The target is a DsrE family protein from the Asgard group.

Target sequence: MIEHMNRVFMILSSADLVVHDELSFKYAYNAKKQGWMDQVRVILWGPTEKIAAENREFQEQIRLLLDADVEVIACKACSDNFGVSEELEKLGIDVQYVGTYVTEMLKDGWYQLTF

Starting nanobody, numbered sequentially along the chain: QVQLQESGGGLVQAGGSLRLSCAASGGIESLNAMAWFRQAPGKAREFAAGILLEDDTTDYEDSVKGRFTISRDNAKNTMYLQMNSLKPEDTAVYYCAASRLTLSGRWRVTGYYDYWGKGTQVTVSS

Every structure and binding outcome here is a computed prediction, with no measurement behind it.

## Trial 1: G111A

Gly111, in the binder's CDR3 loop, makes backbone hydrogen bonds with target Gln39, Arg41 and Asp69. Does G111A weaken the predicted interaction?

No, the modelled interaction tightens, and this design becomes the parent, the base for further changes. Ala111 keeps the bonds to Gln39 and Arg41 and now rests against Asp69. Binder Arg100 loses its salt bridge to target Asp108, and binder Val109 eases off Asp69. The added methyl may outweigh those losses by stiffening the loop and adding a little packing.

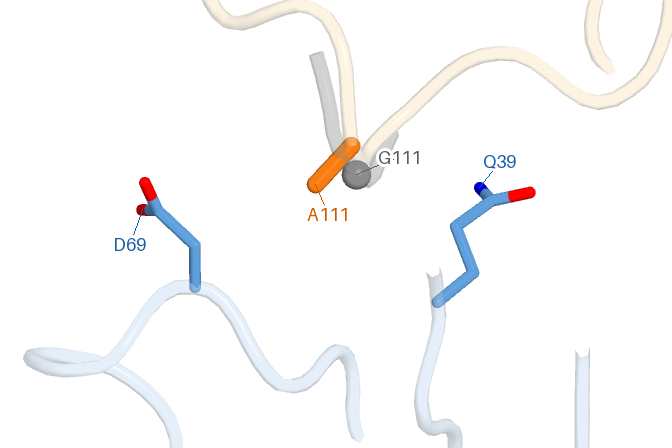
G111A near target Gln39 and Asp69, with the old residue gray, the new one orange and target residues blue. These views use one predicted model apiece and draw its polar contacts as dashes; the text follows the consensus of the predictions, so the two can differ.

## Trial 2: T102K

Thr102 in CDR3 hydrogen-bonds to target Asp94 through both backbone and side chain, and touches target Gln96. Does T102K improve predicted recognition?

No, predicted recognition worsens sharply, and the parent stays. Lys102 cannot be placed reliably, but losing the threonine hydroxyl may be costly in this parent.

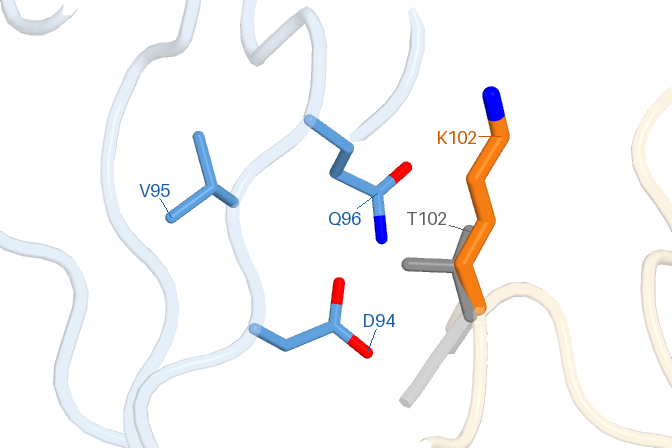
T102K laid onto the parent's pose, beside target Asp94, Val95 and Gln96.

## Trial 3: R100K, Y112F, Y115K

In CDR3, Arg100 hydrogen-bonds to target Gln96, Thr100 and Tyr101 and lies against Tyr101 and Glu104. Binder Tyr112 makes a backbone bond to target Arg41, while binder Tyr115 touches and hydrogen-bonds to target Asp108. If we introduce R100K, Y112F and Y115K, does predicted binding go down?

Yes, it is predicted to drop steeply. Phe112 keeps its bond and both lysines form salt bridges with Asp108, but Lys100 lacks the bonds to Thr100 and Tyr101, and Lys115 sits near the positive target Arg7. Lost bonds and repulsion may both contribute.

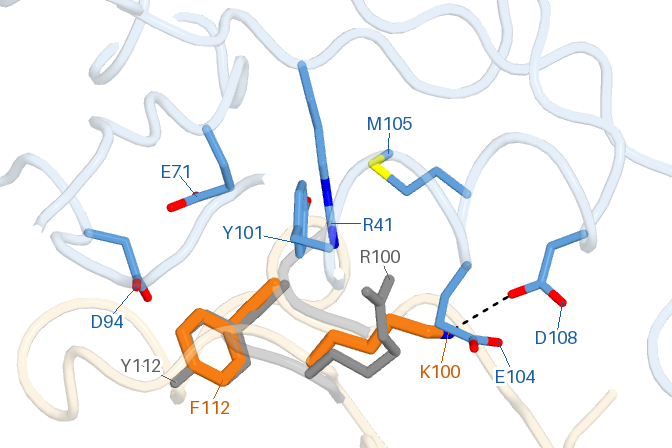
R100K and Y112F with target Arg41, Tyr101, Glu104 and Asp108.

## Trial 4: R100I, T102I, L103H

Binder Arg100 and Thr102 bond to the target strand carrying Asp94 and Gln96. Their CDR3 neighbor Leu103 touches target Gly92 and makes a backbone bond to Asp94. Do R100I, T102I and L103H together raise predicted binding?

They don't; they lower it greatly in the model, and the new contacts are uncertain. Lost side-chain hydrogen bonds may matter, though no single change can be blamed.

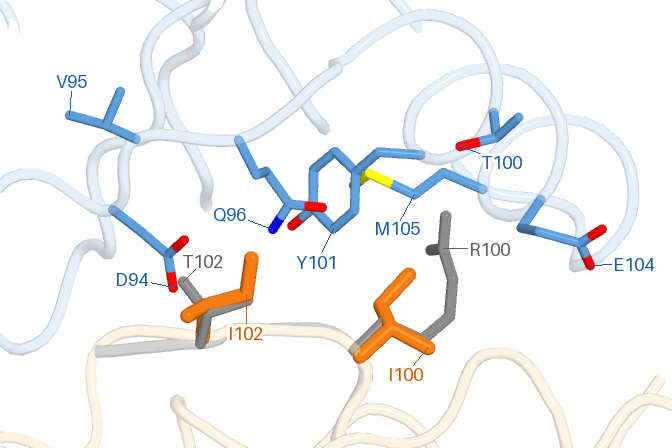
R100I and T102I with target Asp94, Gln96, Tyr101 and Glu104.

## Trial 5: L101H

Leu101 in CDR3 nestles among target Arg41, Glu71, Ile73, Asp94 and Tyr101. Does L101H leave predicted binding unchanged?

No, computed binding falls a long way, with no dependable position for His101. Despite the surrounding charges, this pocket probably suits leucine's nonpolar shape better than a polar ring.

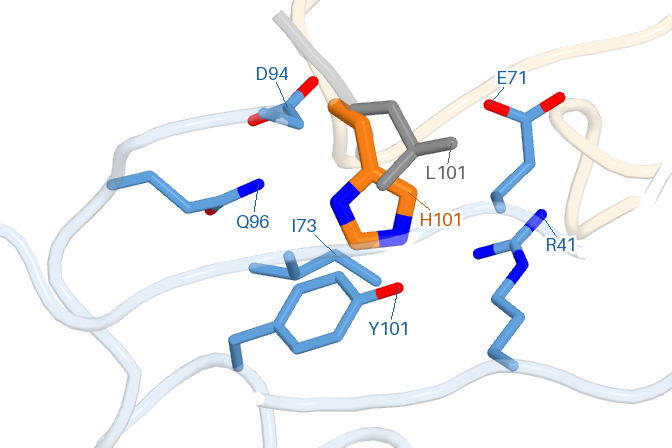
L101H laid onto the parent's pose, among target Arg41, Ile73 and Tyr101.

## Trial 6: N32K

Asn32, in the binder's CDR1, has no consistent contact with the target. Does N32K weaken the predicted interaction?

Yes, the modelled interaction weakens greatly. The lysine's placement is uncertain, and the contacts do not explain the loss.

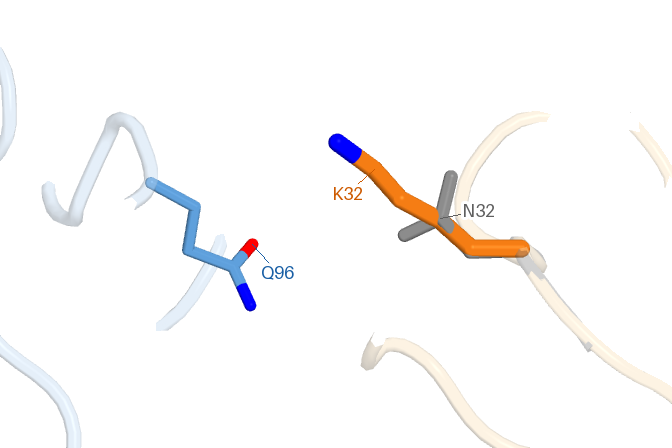
N32K laid onto the parent's pose, near target Gln96.

## Trial 7: Y112F

Binder Tyr112 holds target Arg41 through a backbone hydrogen bond. Does Y112F alone improve predicted recognition?

No; predicted recognition is essentially unaffected, and the parent keeps tyrosine. Phe112 makes the same bond, so the hydroxyl appears dispensable. This points to one or both lysines as the trouble in trial 3.

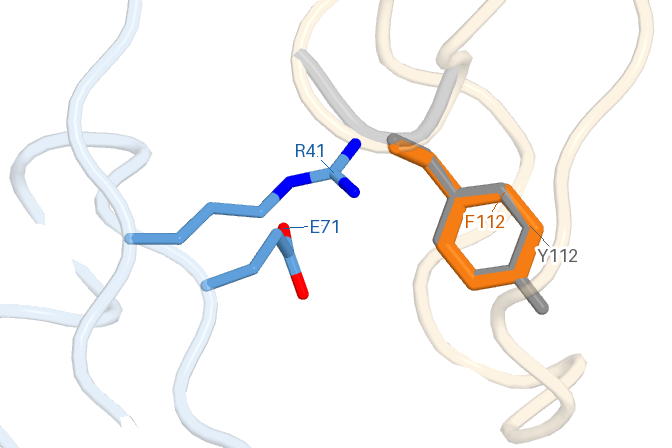
Y112F beside target Arg41 and Glu71.

## Trial 8: L101I, D114Y, Y115R

Binder Leu101 fills the pocket at target Ile73, and binder Tyr115 bonds to target Asp108. Asp114, also in CDR3, makes a backbone bond to target Arg7 and a salt bridge with target Arg41. If we introduce L101I, D114Y and Y115R, does predicted binding go down?

Yes, computed binding drops heavily, leaving no trustworthy arrangement. Possible causes include the lost negative charge, isoleucine's different branching and a new positive charge near Arg7.

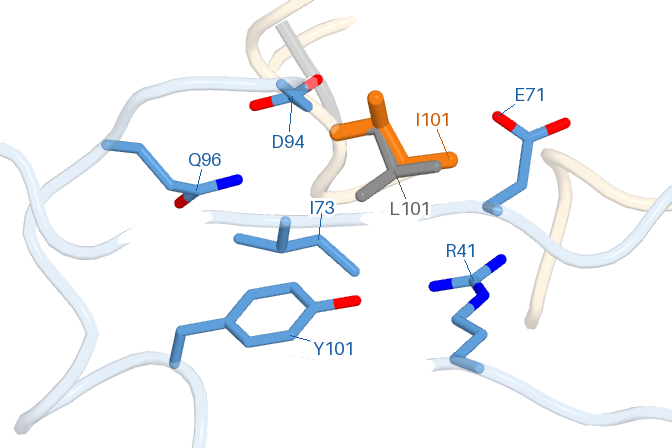
L101I laid onto the parent's pose, among target Arg41, Ile73 and Tyr101.

## Trial 9: L101K, T102D, T110A

In CDR3, Leu101 occupies its pocket, Thr102 bonds to target Asp94, and Thr110 only grazes target Gln39. Do L101K, T102D and T110A raise predicted binding?

They don't; it is expected to be far lower. The new contacts are unclear, but a charge in the leucine pocket and an acid beside Asp94 could both be unfavorable.

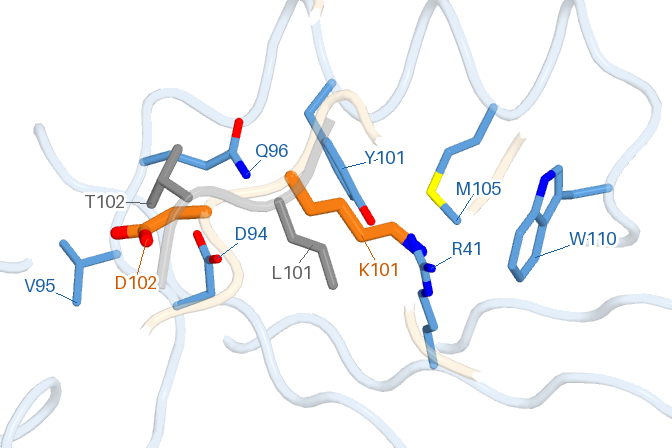
L101K and T102D laid onto the parent's pose, near target Arg41, Asp94 and Tyr101.

## Trial 10: T102Y

Binder Thr102 offers target Asp94 a hydroxyl on a short side chain. Does T102Y leave predicted binding unchanged?

No, modelled binding goes down sharply, and Tyr102 has no clear placement. Its hydroxyl probably lies too far from the backbone to replace threonine's.

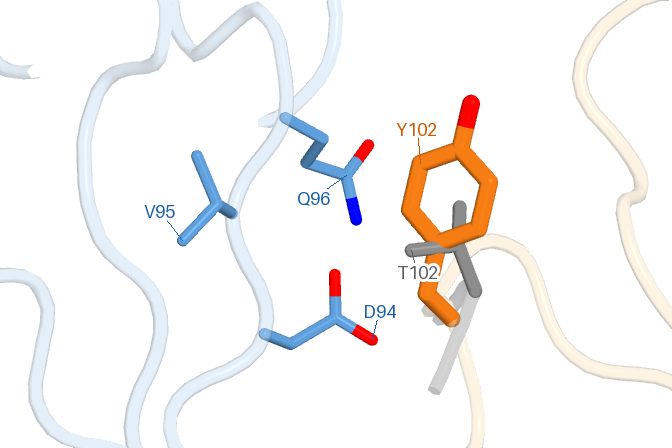
T102Y laid onto the parent's pose, beside target Asp94, Val95 and Gln96.

## Trial 11: R106A

Arg106 in CDR3 lies against target Leu66 and Glu71, bonding to the leucine's backbone and forming a salt bridge with the glutamate. Does R106A weaken the predicted interaction?

Yes, the computed interaction is much weaker. The resulting geometry is uncertain, but alanine can supply neither bond, suggesting that the arginine is an anchor.

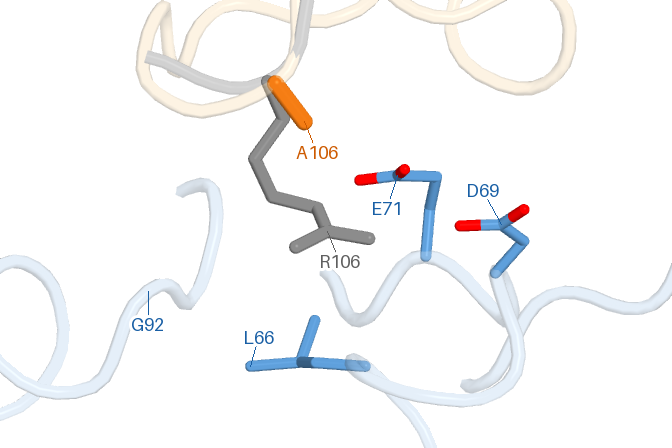
R106A laid onto the parent's pose, near target Leu66, Asp69 and Glu71.

## Trial 12: T102I

Binder Thr102 is a branched residue that touches target Gln96 while bonding to Asp94. Does T102I alone improve predicted recognition?

No, predicted recognition is far worse, and the new contacts cannot be read reliably. Isoleucine keeps the branching without the hydroxyl, so polar bonding here seems to matter more than shape alone.

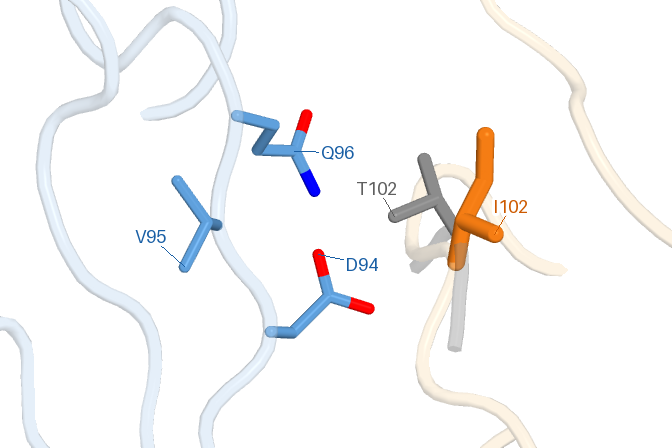
T102I laid onto the parent's pose, beside target Asp94, Val95 and Gln96.

## Trial 13: L101Q

Binder Leu101 presses against target Ile73, Tyr101 and their charged neighbors. If we introduce L101Q, does predicted binding go down?

Yes, it drops steeply in the model, with Gln101 poorly defined. Glutamine is uncharged and close to leucine in size, so its polarity is a likely problem.

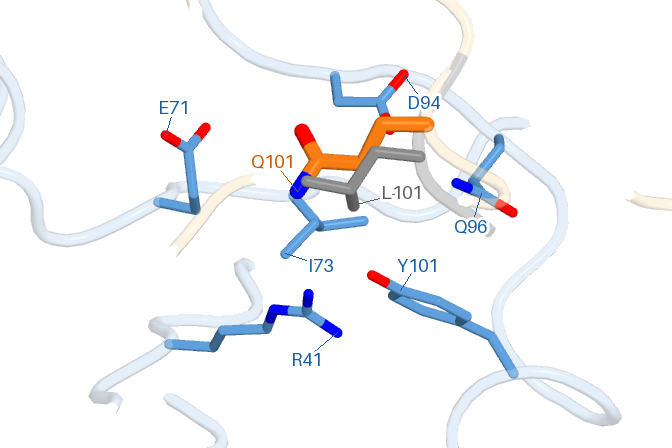
L101Q among target Arg41, Glu71, Ile73 and Tyr101.

## Trial 14: A111H

Binder Ala111 touches target Asp69 and makes backbone bonds to target Gln39 and Arg41. Does A111H raise predicted binding?

It doesn't; computed binding is much lower. His111 keeps those contacts and also reaches target Lys32, while binder Arg100 loses its bond to the backbone of target Tyr101. The contacts hardly explain so large a loss, though the bulkier ring may strain the loop.

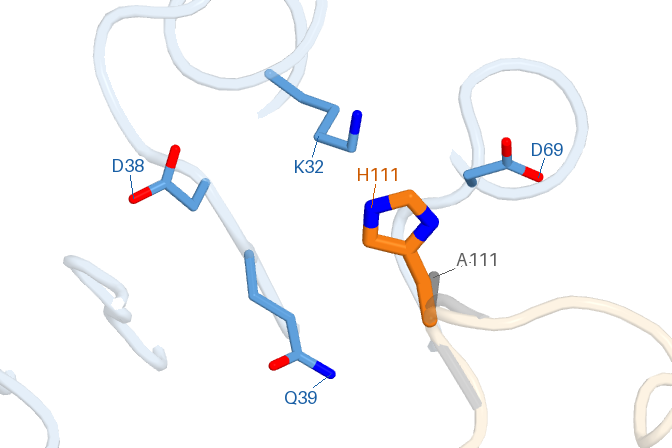
A111H with target Lys32, Asp38, Gln39 and Asp69.

## Trial 15: R100G, L103P, V109R

Binder Arg100 and Leu103 make backbone bonds to target Gln96 and Asp94, respectively. Val109, further along CDR3, just brushes target Asp69 and Glu71. Do R100G, L103P and V109R leave predicted binding unchanged?

No, predicted binding falls sharply, and none of the new residues is placed with confidence. Glycine removes a side chain and proline a backbone hydrogen-bond donor, which could loosen the hold on the target strand, but the effects cannot be separated.

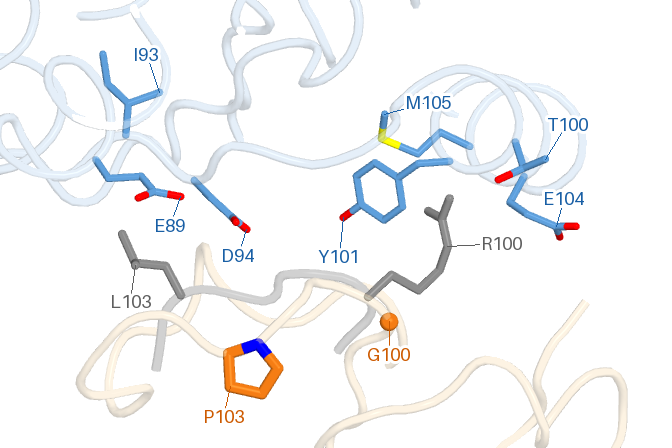
R100G and L103P with target Ile93, Asp94, Tyr101 and Glu104.

## Trial 16: N32K, T102K, V109R

In the parent, Asn32 has no lasting target contact, Thr102 bonds to target Asp94, and Val109 skims target Asp69 and Glu71. Do N32K, T102K and V109R together weaken the predicted interaction?

No, the modelled interaction tightens, and all three changes are kept. Arg109 forms a salt bridge with Asp69. Lys102 retains the backbone bond to Asp94 and gains a hydrogen bond to the backbone of target Val95, while binder Lys32 only grazes target Gln96.

Each lysine alone is strongly unfavorable in the predictions, so the effects do not simply add. The new salt bridge may steady the loop enough for Lys102 to find its partner, but no trial isolates V109R.

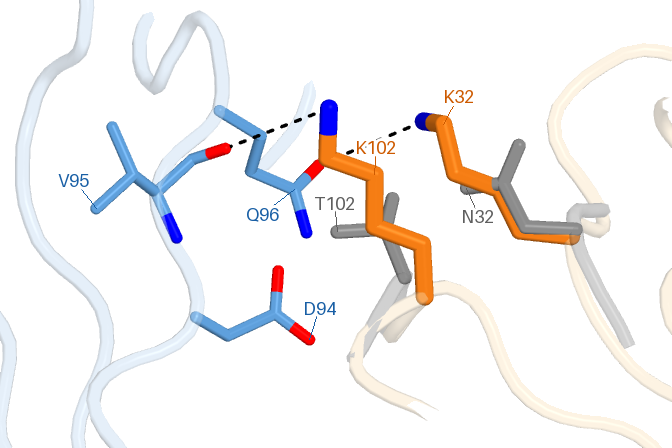
T102K and N32K with target Asp94, Val95 and Gln96.

## What the predictions favor

The best design comes from trial 16 and carries N32K, T102K, V109R and G111A. It is predicted to bind far better than the starting nanobody, with moderate confidence in the modelled interface.

Final sequence: QVQLQESGGGLVQAGGSLRLSCAASGGIESLKAMAWFRQAPGKAREFAAGILLEDDTTDYEDSVKGRFTISRDNAKNTMYLQMNSLKPEDTAVYYCAASRLKLSGRWRRTAYYDYWGKGTQVTVSS

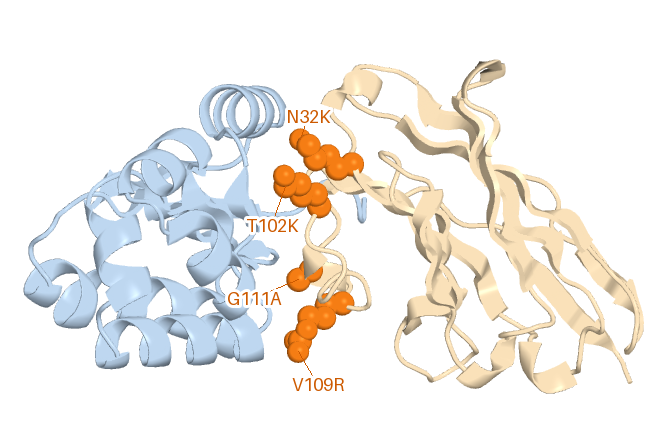
The final complex, with the target pale blue, the binder pale orange and the changed side chains as orange spheres.

The predictions favor a CDR3 that hydrogen-bonds through its backbone to the target's strands: binder residues 100, 102 and 103 to Asp94 and Gln96, and binder residues 111 to 114 to Gln39, Arg41 and Arg7.

Among binder side chains, the best-supported choices are nonpolar Leu101 in the pocket at target Ile73, Arg106 against target Glu71, and a small alanine at 111. Position 102 appears to need a suitably placed hydrogen-bond donor: threonine, or lysine when accompanied by Lys32 and by Arg109, which pairs with target Asp69. Position 112 accepts tyrosine or phenylalanine. Binder Arg100, Leu103, Asp114 and Tyr115 seem worth keeping, although they are changed only in combinations.

The predictions disfavor polar residues at binder position 101, isoleucine or tyrosine at 102, trimming Arg106 to alanine, a bulky histidine at 111, and either N32K or T102K on its own.